The target is a phage integrase N-terminal SAM-like domain-containing protein from Marinilabiliaceae, and the sequence shown may be one domain of it. The binder is an antibody Fv, a VH paired with a VL. Residues are numbered sequentially along each chain.

Target: MRKKTSLTIVERAMVLVPEFKSRAVKLEHQVVLRGQSASTLNNYIRRIALFVIHFEKLPEQVSEDEINEYLVALARDPKAPSRSSFKHMVYGLRYYYRLLGMNKKAIALPSLKQDTKLPIVLNQQELKMLFAV

Starting design: VH: DVKLVESGGGLVKLGGSLKLSCAASGFTFSDYDMSWVRQTPEKRLELVATIYVPDGLKYHPDTMKGRFTISRDNAKNTLYLQMSSLKSEDTALYYCARNSDEEQRALDYWGQGTTLTVSS VL: DVVMTQTPLSLPVSLGDPASISCRSSQSVDGIIFKSFLHWYLQKPGQSPKLLIYKVSNRFSGVPDKFSGSGSGTDFTLKISRVEAEDQGVYFCSQRYQEDTTFGGGTKLEIK

Nothing here was measured: structures and binding outcomes alike are computed predictions.

In the model, the starting design sits across a flexible stretch near the target's N-terminus and the helices beside it. VH covers the loop: Asp33 hydrogen-bonds to the target's Thr5 and Ser6, Tyr52 rests on its Leu7, and Leu57 lies against its Arg12, Val15 and Leu16. Two salt bridges flank these contacts, VH Asp55 with the target's Arg12 and VH Arg105 with its Glu11. VL covers the helices. Ile32, Ile33 and Phe34 in CDR-L1 reach greasy target residues such as Val10, Met14 and Leu41, while Arg96, Gln98 and Glu99 in CDR-L3 meet its Ser6, Glu11, Met14, Val15 and Lys21. This design is the current lead until something is predicted to beat it.

Does VL Gly31Ser + Glu99Asp hurt the binder's binding? No, predicted binding is essentially unchanged, and the current lead stays. Gly31, in CDR-L1, only grazes the target's Glu28; Ser31 hydrogen-bonds to it, while neighboring Ile33 gives up its own backbone hydrogen bond there. In CDR-L3, Asp99 keeps the contact with the target's Val15 but loses the salt bridge with Lys21. Asp carries the same charge on a shorter side chain, which may be why it falls short of the lysine.

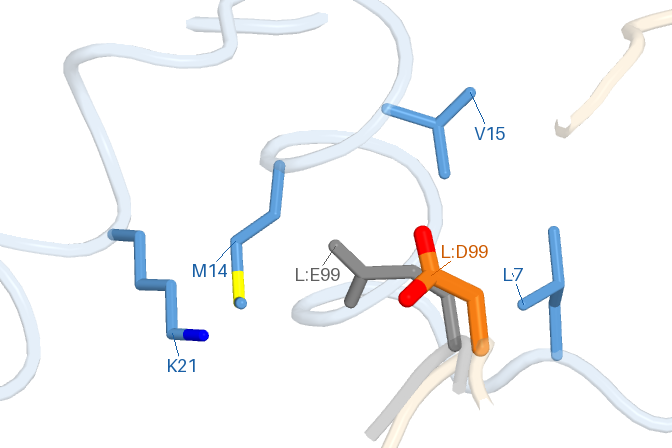
VL Glu99Asp in close-up, with the old side chain in gray, the new one in orange and the target's Leu7, Met14, Val15 and Lys21 in blue. Only one of the repeated predictions is pictured each time, with dashes for its possible hydrogen bonds; the text follows the consensus of the predictions, so the two can differ.

Would you expect VH Arg105Ile to loosen this binder's hold on the target? Yes, the predicted loss is large, so the lead stays. Arg105, in CDR-H3, pairs with the target's Glu11 and hydrogen-bonds to the backbone of Ser6. With Ile105 the model no longer settles on a reliable arrangement, so there are no new contacts to read. A plausible reason is that an uncharged, greasy side chain cannot answer the glutamate.

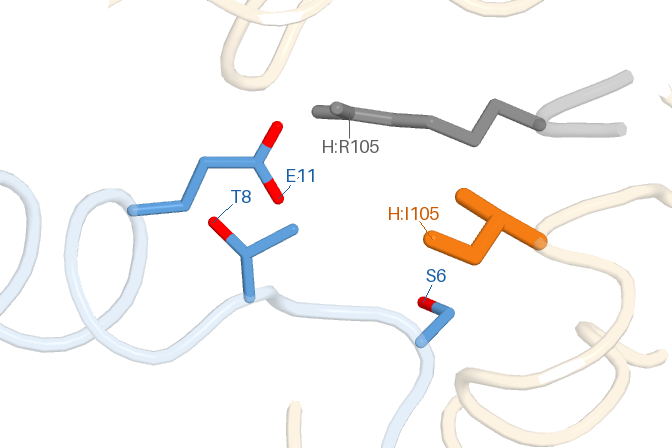
VH Arg105Ile in close-up, with the target's Ser6, Thr8 and Glu11.

Would swapping the current lead for the VH Val53Ile + VL Gln98Leu variant improve our hit against the target? Yes, the model predicts an improvement, and both edits carry forward in a new lead. In CDR-H2, Ile53 keeps its contact with the target's Thr5 and its backbone hydrogen bond to Arg12, and adds contact with Lys4. In CDR-L3, Leu98 trades a hydrogen bond to the target's Lys21 for packing against Lys21, while staying on Glu11 and Met14. Extra greasy surface may help at either site, but the trial cannot divide the credit.

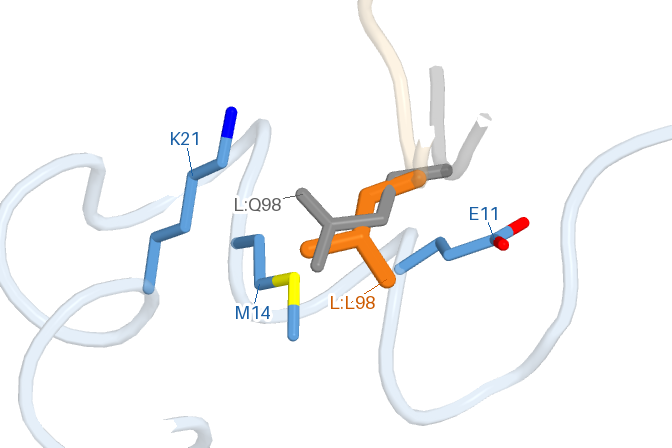
VL Gln98Leu in close-up, with the target's Glu11, Met14 and Lys21.

Does VL Ile33Val + Tyr97Ser hurt the binder's binding? Yes, it is predicted to hurt, and the lead stays. Ile33, in CDR-L1, touches the target's Glu28, Ala38 and Leu41 and makes a backbone hydrogen bond to Glu28. Val33 keeps only the packing on Glu28 and Leu41. In CDR-L3, Tyr97 merely brushes the target's Val25, and Ser97 has no lasting contact. Both new side chains are smaller, so lost contact area is a likely cause, though the two edits are not separated.

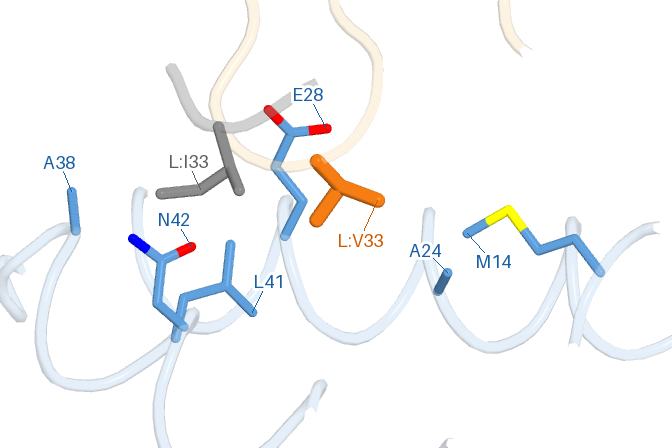
VL Ile33Val in close-up, with the target's Met14, Ala24, Glu28, Ala38, Leu41 and Asn42.

Would you expect VH Ser100Thr to loosen this binder's hold on the target? No, the predicted hold is about the same, and the lead stays. This CDR-H3 residue lies at the edge of the contact, glancing against the target's Lys4 and Ser6 both before and after. Ser and Thr are both small and polar, so a quiet result is unsurprising.

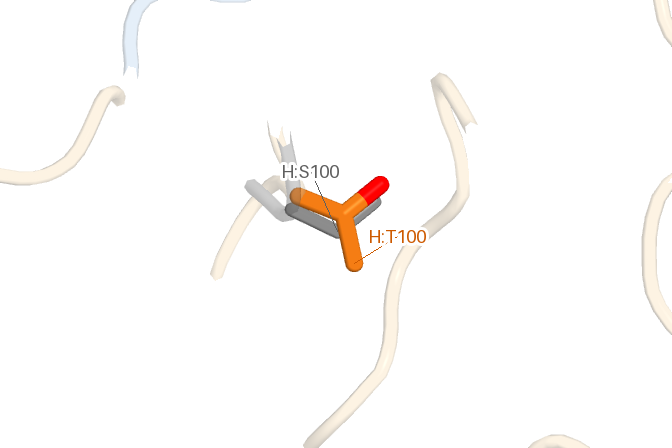
VH Ser100Thr in close-up, with no target residue near enough to be drawn.

Would swapping the current lead for the VH Tyr52Leu variant improve our hit against the target? No, the model predicts a severe setback, and the lead stays. Tyr52, in CDR-H2, lies on the target's Leu7 and Val15; Leu52 holds on to Leu7 alone. VL contacts fade too, including the Arg96 salt bridge with the target's Glu11 and a Phe34 backbone hydrogen bond to Glu28. Leucine is greasy but has no aromatic ring, which may be what the site misses.

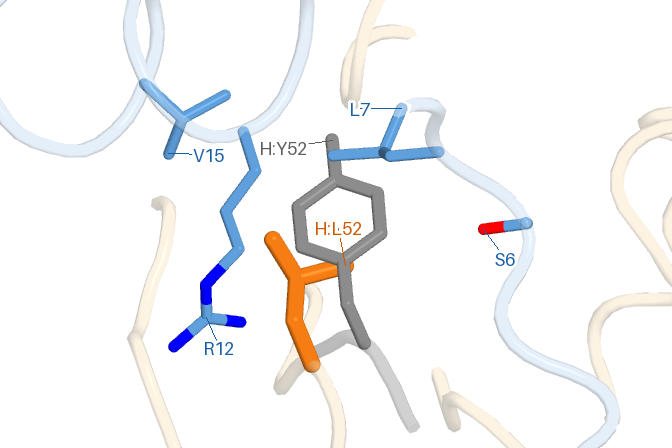
VH Tyr52Leu in close-up, with the target's Ser6, Leu7, Arg12 and Val15.

Does VH Tyr52Val hurt the binder's binding? Yes, binding is predicted to be worse, and the lead stays. Val52 also keeps the target's Leu7 and loses Val15, and the VL Arg96 salt bridge with Glu11 goes again. VH Asn99 gains contact with the target's Ser6, without rescuing the prediction. Like leucine, valine is a greasy side chain with no ring.

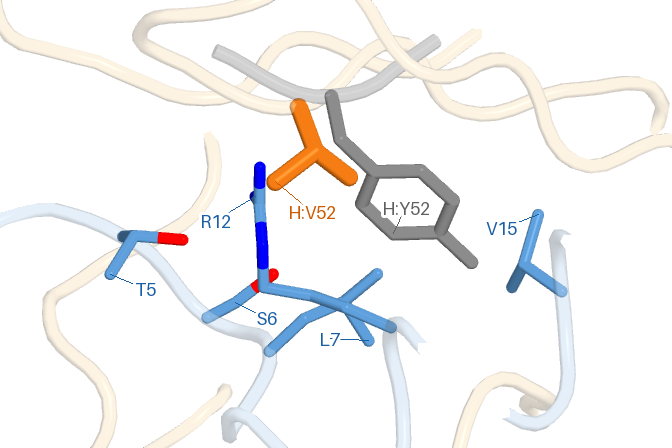
VH Tyr52Val in close-up, with the target's Thr5, Ser6, Leu7, Arg12 and Val15.

Would you expect VH Tyr52Phe to loosen this binder's hold on the target? No, the hold is predicted to be about unchanged, and the lead stays. Phe52 still packs on the target's Leu7 and, like the other replacements, no longer reaches Val15. Losing Val15 therefore doesn't by itself explain the weaker predictions for leucine and valine. Phenylalanine keeps the aromatic ring and drops only the hydroxyl, which suggests that the ring matters more here.

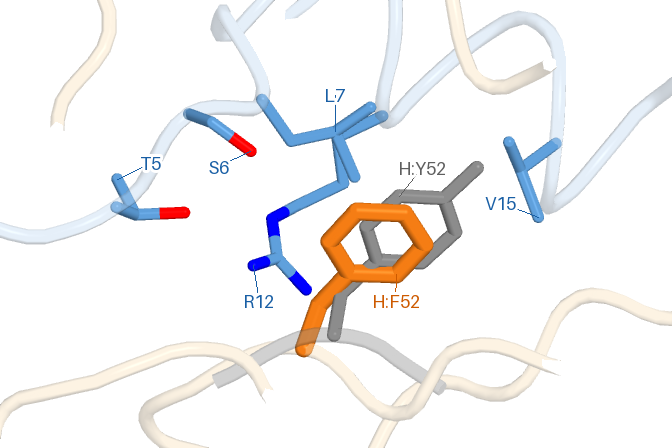
VH Tyr52Phe in close-up, with the target's Thr5, Ser6, Leu7, Arg12 and Val15.

Would swapping the current lead for the VH Tyr52Phe + Leu57Gln variant improve our hit against the target? No, it is a predicted setback, and the lead stays. Phe52 again sits on the target's Leu7. Leu57, also in CDR-H2, packs on the target's Arg12, Val15 and Leu16, whereas Gln57 keeps only Val15. A new salt bridge between VH Asp31 and the target's Arg2 does not make up the difference. Since Tyr52Phe alone is roughly neutral, suspicion falls on Leu57Gln, which puts a polar side chain in a largely greasy spot.

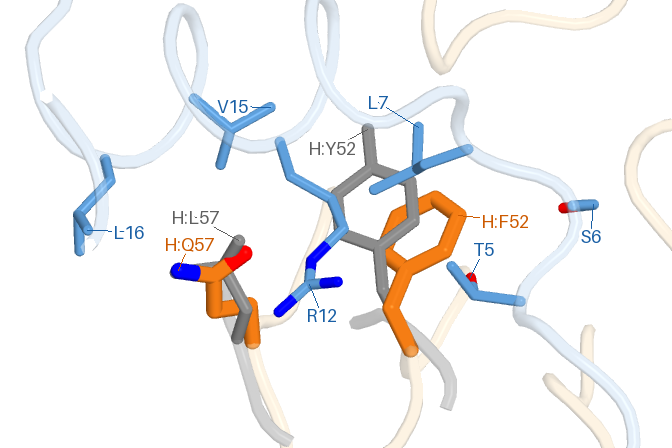
VH Tyr52Phe + Leu57Gln in close-up, with the target's Thr5, Ser6, Leu7, Arg12, Val15 and Leu16.

Does VH Arg105Tyr hurt the binder's binding? Yes, and the predicted damage is large, so the lead stays. In the lead, Arg105 forms a salt bridge with the target's Glu11; Tyr105 finds no lasting partner. The backbone pairing between VH Glu102 and the target's Thr5 disappears as well. Tyrosine is large and can hydrogen-bond, but it lacks arginine's positive charge, the feature isoleucine also lacked.

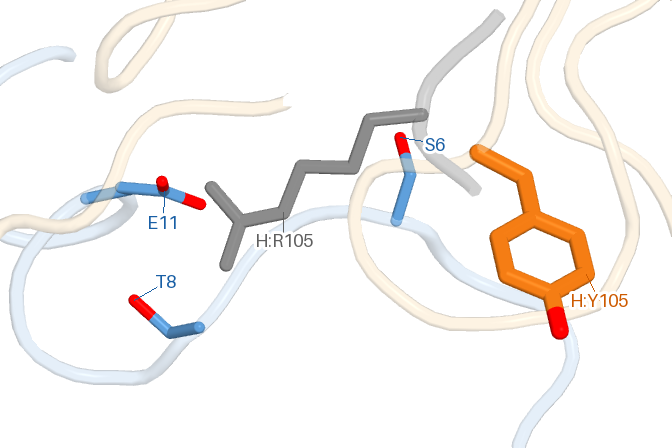
VH Arg105Tyr in close-up, with the target's Ser6, Thr8 and Glu11.

Would you expect VH Tyr32Phe + Lys58Asn to loosen this binder's hold on the target? Yes, the hold is predicted to weaken, and the lead stays. Tyr32, in CDR-H1, has only a light touch on the target's Lys4, and Phe32 loses it. Lys58, in CDR-H2, grazes the target's Val15, as does Asn58. Such small changes don't really explain the result, and nothing here shows which edit is responsible.

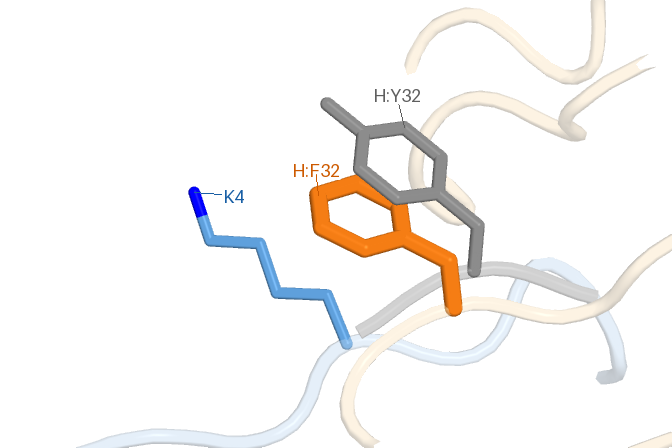
VH Tyr32Phe in close-up, with the target's Lys4.

Would swapping the current lead for the VH Pro54Val variant improve our hit against the target? No, the model predicts a setback, and the lead stays. Pro54, in CDR-H2, just grazes the target's Arg12, while Val54 packs on both Thr5 and Arg12. Yet next door Ile53 loses its backbone hydrogen bond to Arg12, and Tyr59 comes away from Val15. The lost hydrogen bond may outweigh the added packing, but the contacts alone don't settle it.

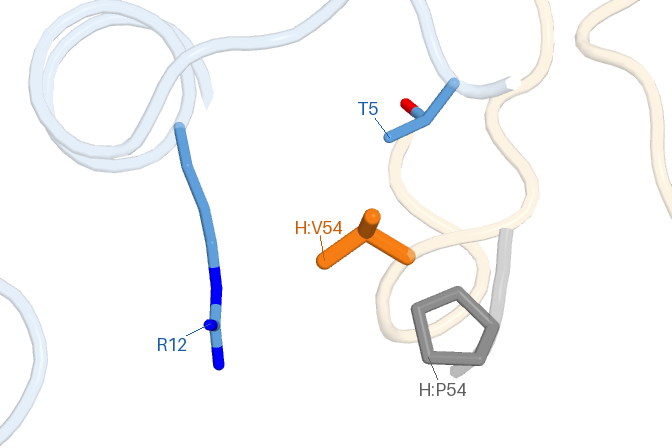
VH Pro54Val in close-up, with the target's Thr5 and Arg12.

Does VH Asp31Gly + VL Arg96Pro hurt the binder's binding? Yes, a large loss is predicted, and the lead stays. Asp31, in CDR-H1, lies lightly against the target's Arg2 and Lys4; Gly31 only grazes Lys3. Arg96, in CDR-L3, hydrogen-bonds to the target's Ser6, backbone included, and pairs with Glu11. Pro96 makes no lasting contact. Both edits remove a charge, and proline's greasy side chain cannot replace arginine's polar contacts, but the shares of blame are unknown.

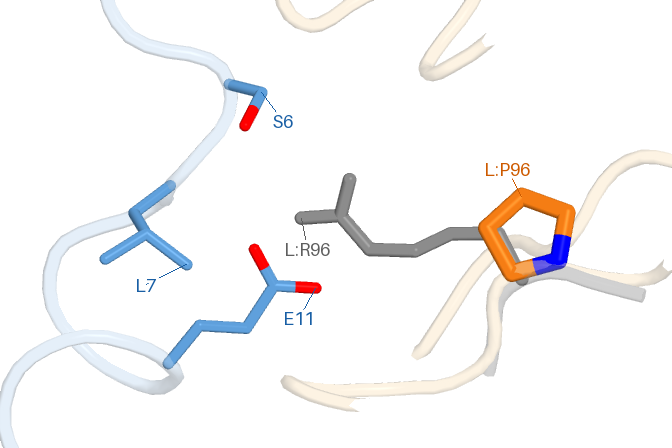
VL Arg96Pro in close-up, with the target's Ser6, Leu7 and Glu11.

Would you expect VH Asp33Asn to loosen this binder's hold on the target? Yes, drastically, according to the prediction, so the lead stays. Asp33, in CDR-H1, hydrogen-bonds to the target's Thr5 and Ser6 and to the backbone of Ser6. For Asn33 the model offers no dependable placement, so its contacts can't be compared. Asparagine is nearly the same size and still polar, which hints that the negative charge matters.

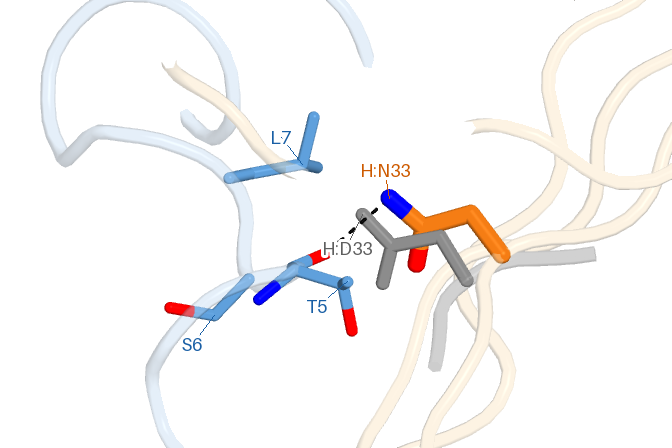
VH Asp33Asn in close-up, with the target's Thr5, Ser6 and Leu7.

Would swapping the current lead for the VL Arg96Gln variant improve our hit against the target? No, it is a predicted setback, and the lead stays. Gln96 only skims the target's Ser6, where Arg96 had hydrogen bonds, and the salt bridge with Glu11 is gone. VH Arg105 moves onto Ser6, but the backbone pairing of VH Glu102 with Thr5 is lost. Glutamine is polar yet shorter and uncharged, which probably leaves it a poor stand-in.

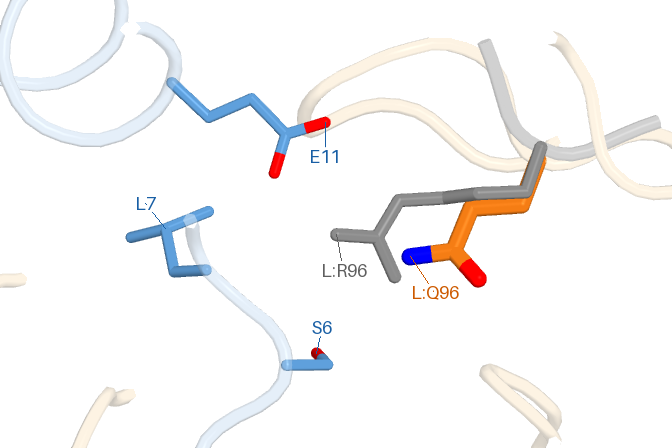
VL Arg96Gln in close-up, with the target's Ser6, Leu7 and Glu11.

Does VL Glu99Tyr hurt the binder's binding? No, it is predicted to help, and the edit carries forward in a new lead. Glu99, in CDR-L3, packs on the target's Val15 and Lys21 and forms a salt bridge with Lys21. Tyr99 gives up the lysine and packs on Met14 and Val15 instead. VL Arg96 also loses its salt bridge with Glu11, though its hydrogen bonds to Ser6 remain. A large aromatic side chain probably suits this greasy patch better than a charged one.

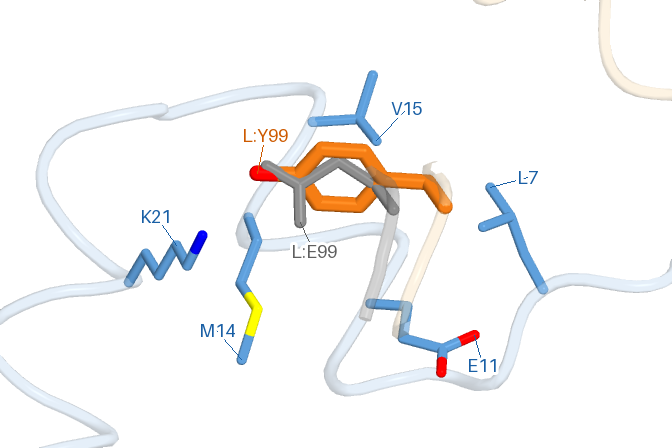
VL Glu99Tyr in close-up, with the target's Leu7, Glu11, Met14, Val15 and Lys21.

That variant is the overall best, and its predicted advantage over the starting design is large. It carries VH Val53Ile, VL Gln98Leu and VL Glu99Tyr.

Final design: VH: DVKLVESGGGLVKLGGSLKLSCAASGFTFSDYDMSWVRQTPEKRLELVATIYIPDGLKYHPDTMKGRFTISRDNAKNTLYLQMSSLKSEDTALYYCARNSDEEQRALDYWGQGTTLTVSS VL: DVVMTQTPLSLPVSLGDPASISCRSSQSVDGIIFKSFLHWYLQKPGQSPKLLIYKVSNRFSGVPDKFSGSGSGTDFTLKISRVEAEDQGVYFCSQRYLYDTTFGGGTKLEIK

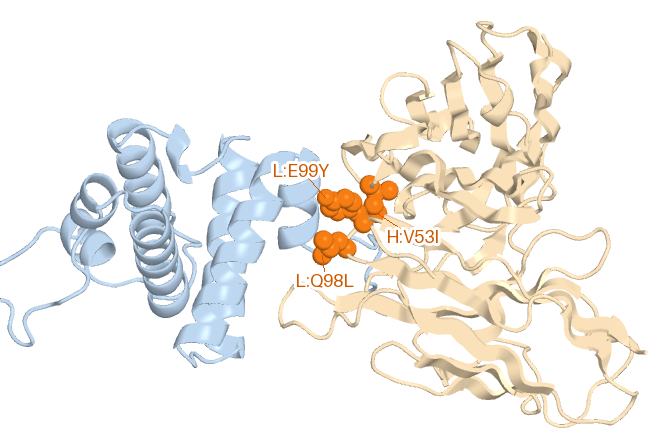
The whole final complex, with the target in pale blue, the binder in pale orange and the side chains that differ from the start as orange spheres.

What does this target want from a binder? For its N-terminal loop, the predictions favor keeping VH Asp33, whose negative charge appears hard to replace, and an aromatic ring at VH 52 over Leu7. They favor arginine at VH 105, facing Glu11, and at VL 96, where the hydrogen bonds to Ser6 look more dependable than the salt bridge with Glu11, which the best design lacks.

Around the helices, they favor greasy contact: tyrosine at VL 99 on Met14 and Val15, probably leucine at VH 57, and perhaps isoleucine at VL 33. Isoleucine at VH 53 and leucine at VL 98 are favored as a pair, their separate worth unknown. The salt bridge from VL 99 to Lys21 seems expendable.

What to avoid is uncharged replacements at VH 33, VH 105 and VL 96, ringless ones at VH 52, and valine at VH 54 even though it adds contacts. VH 100 tolerates threonine, at least in the model.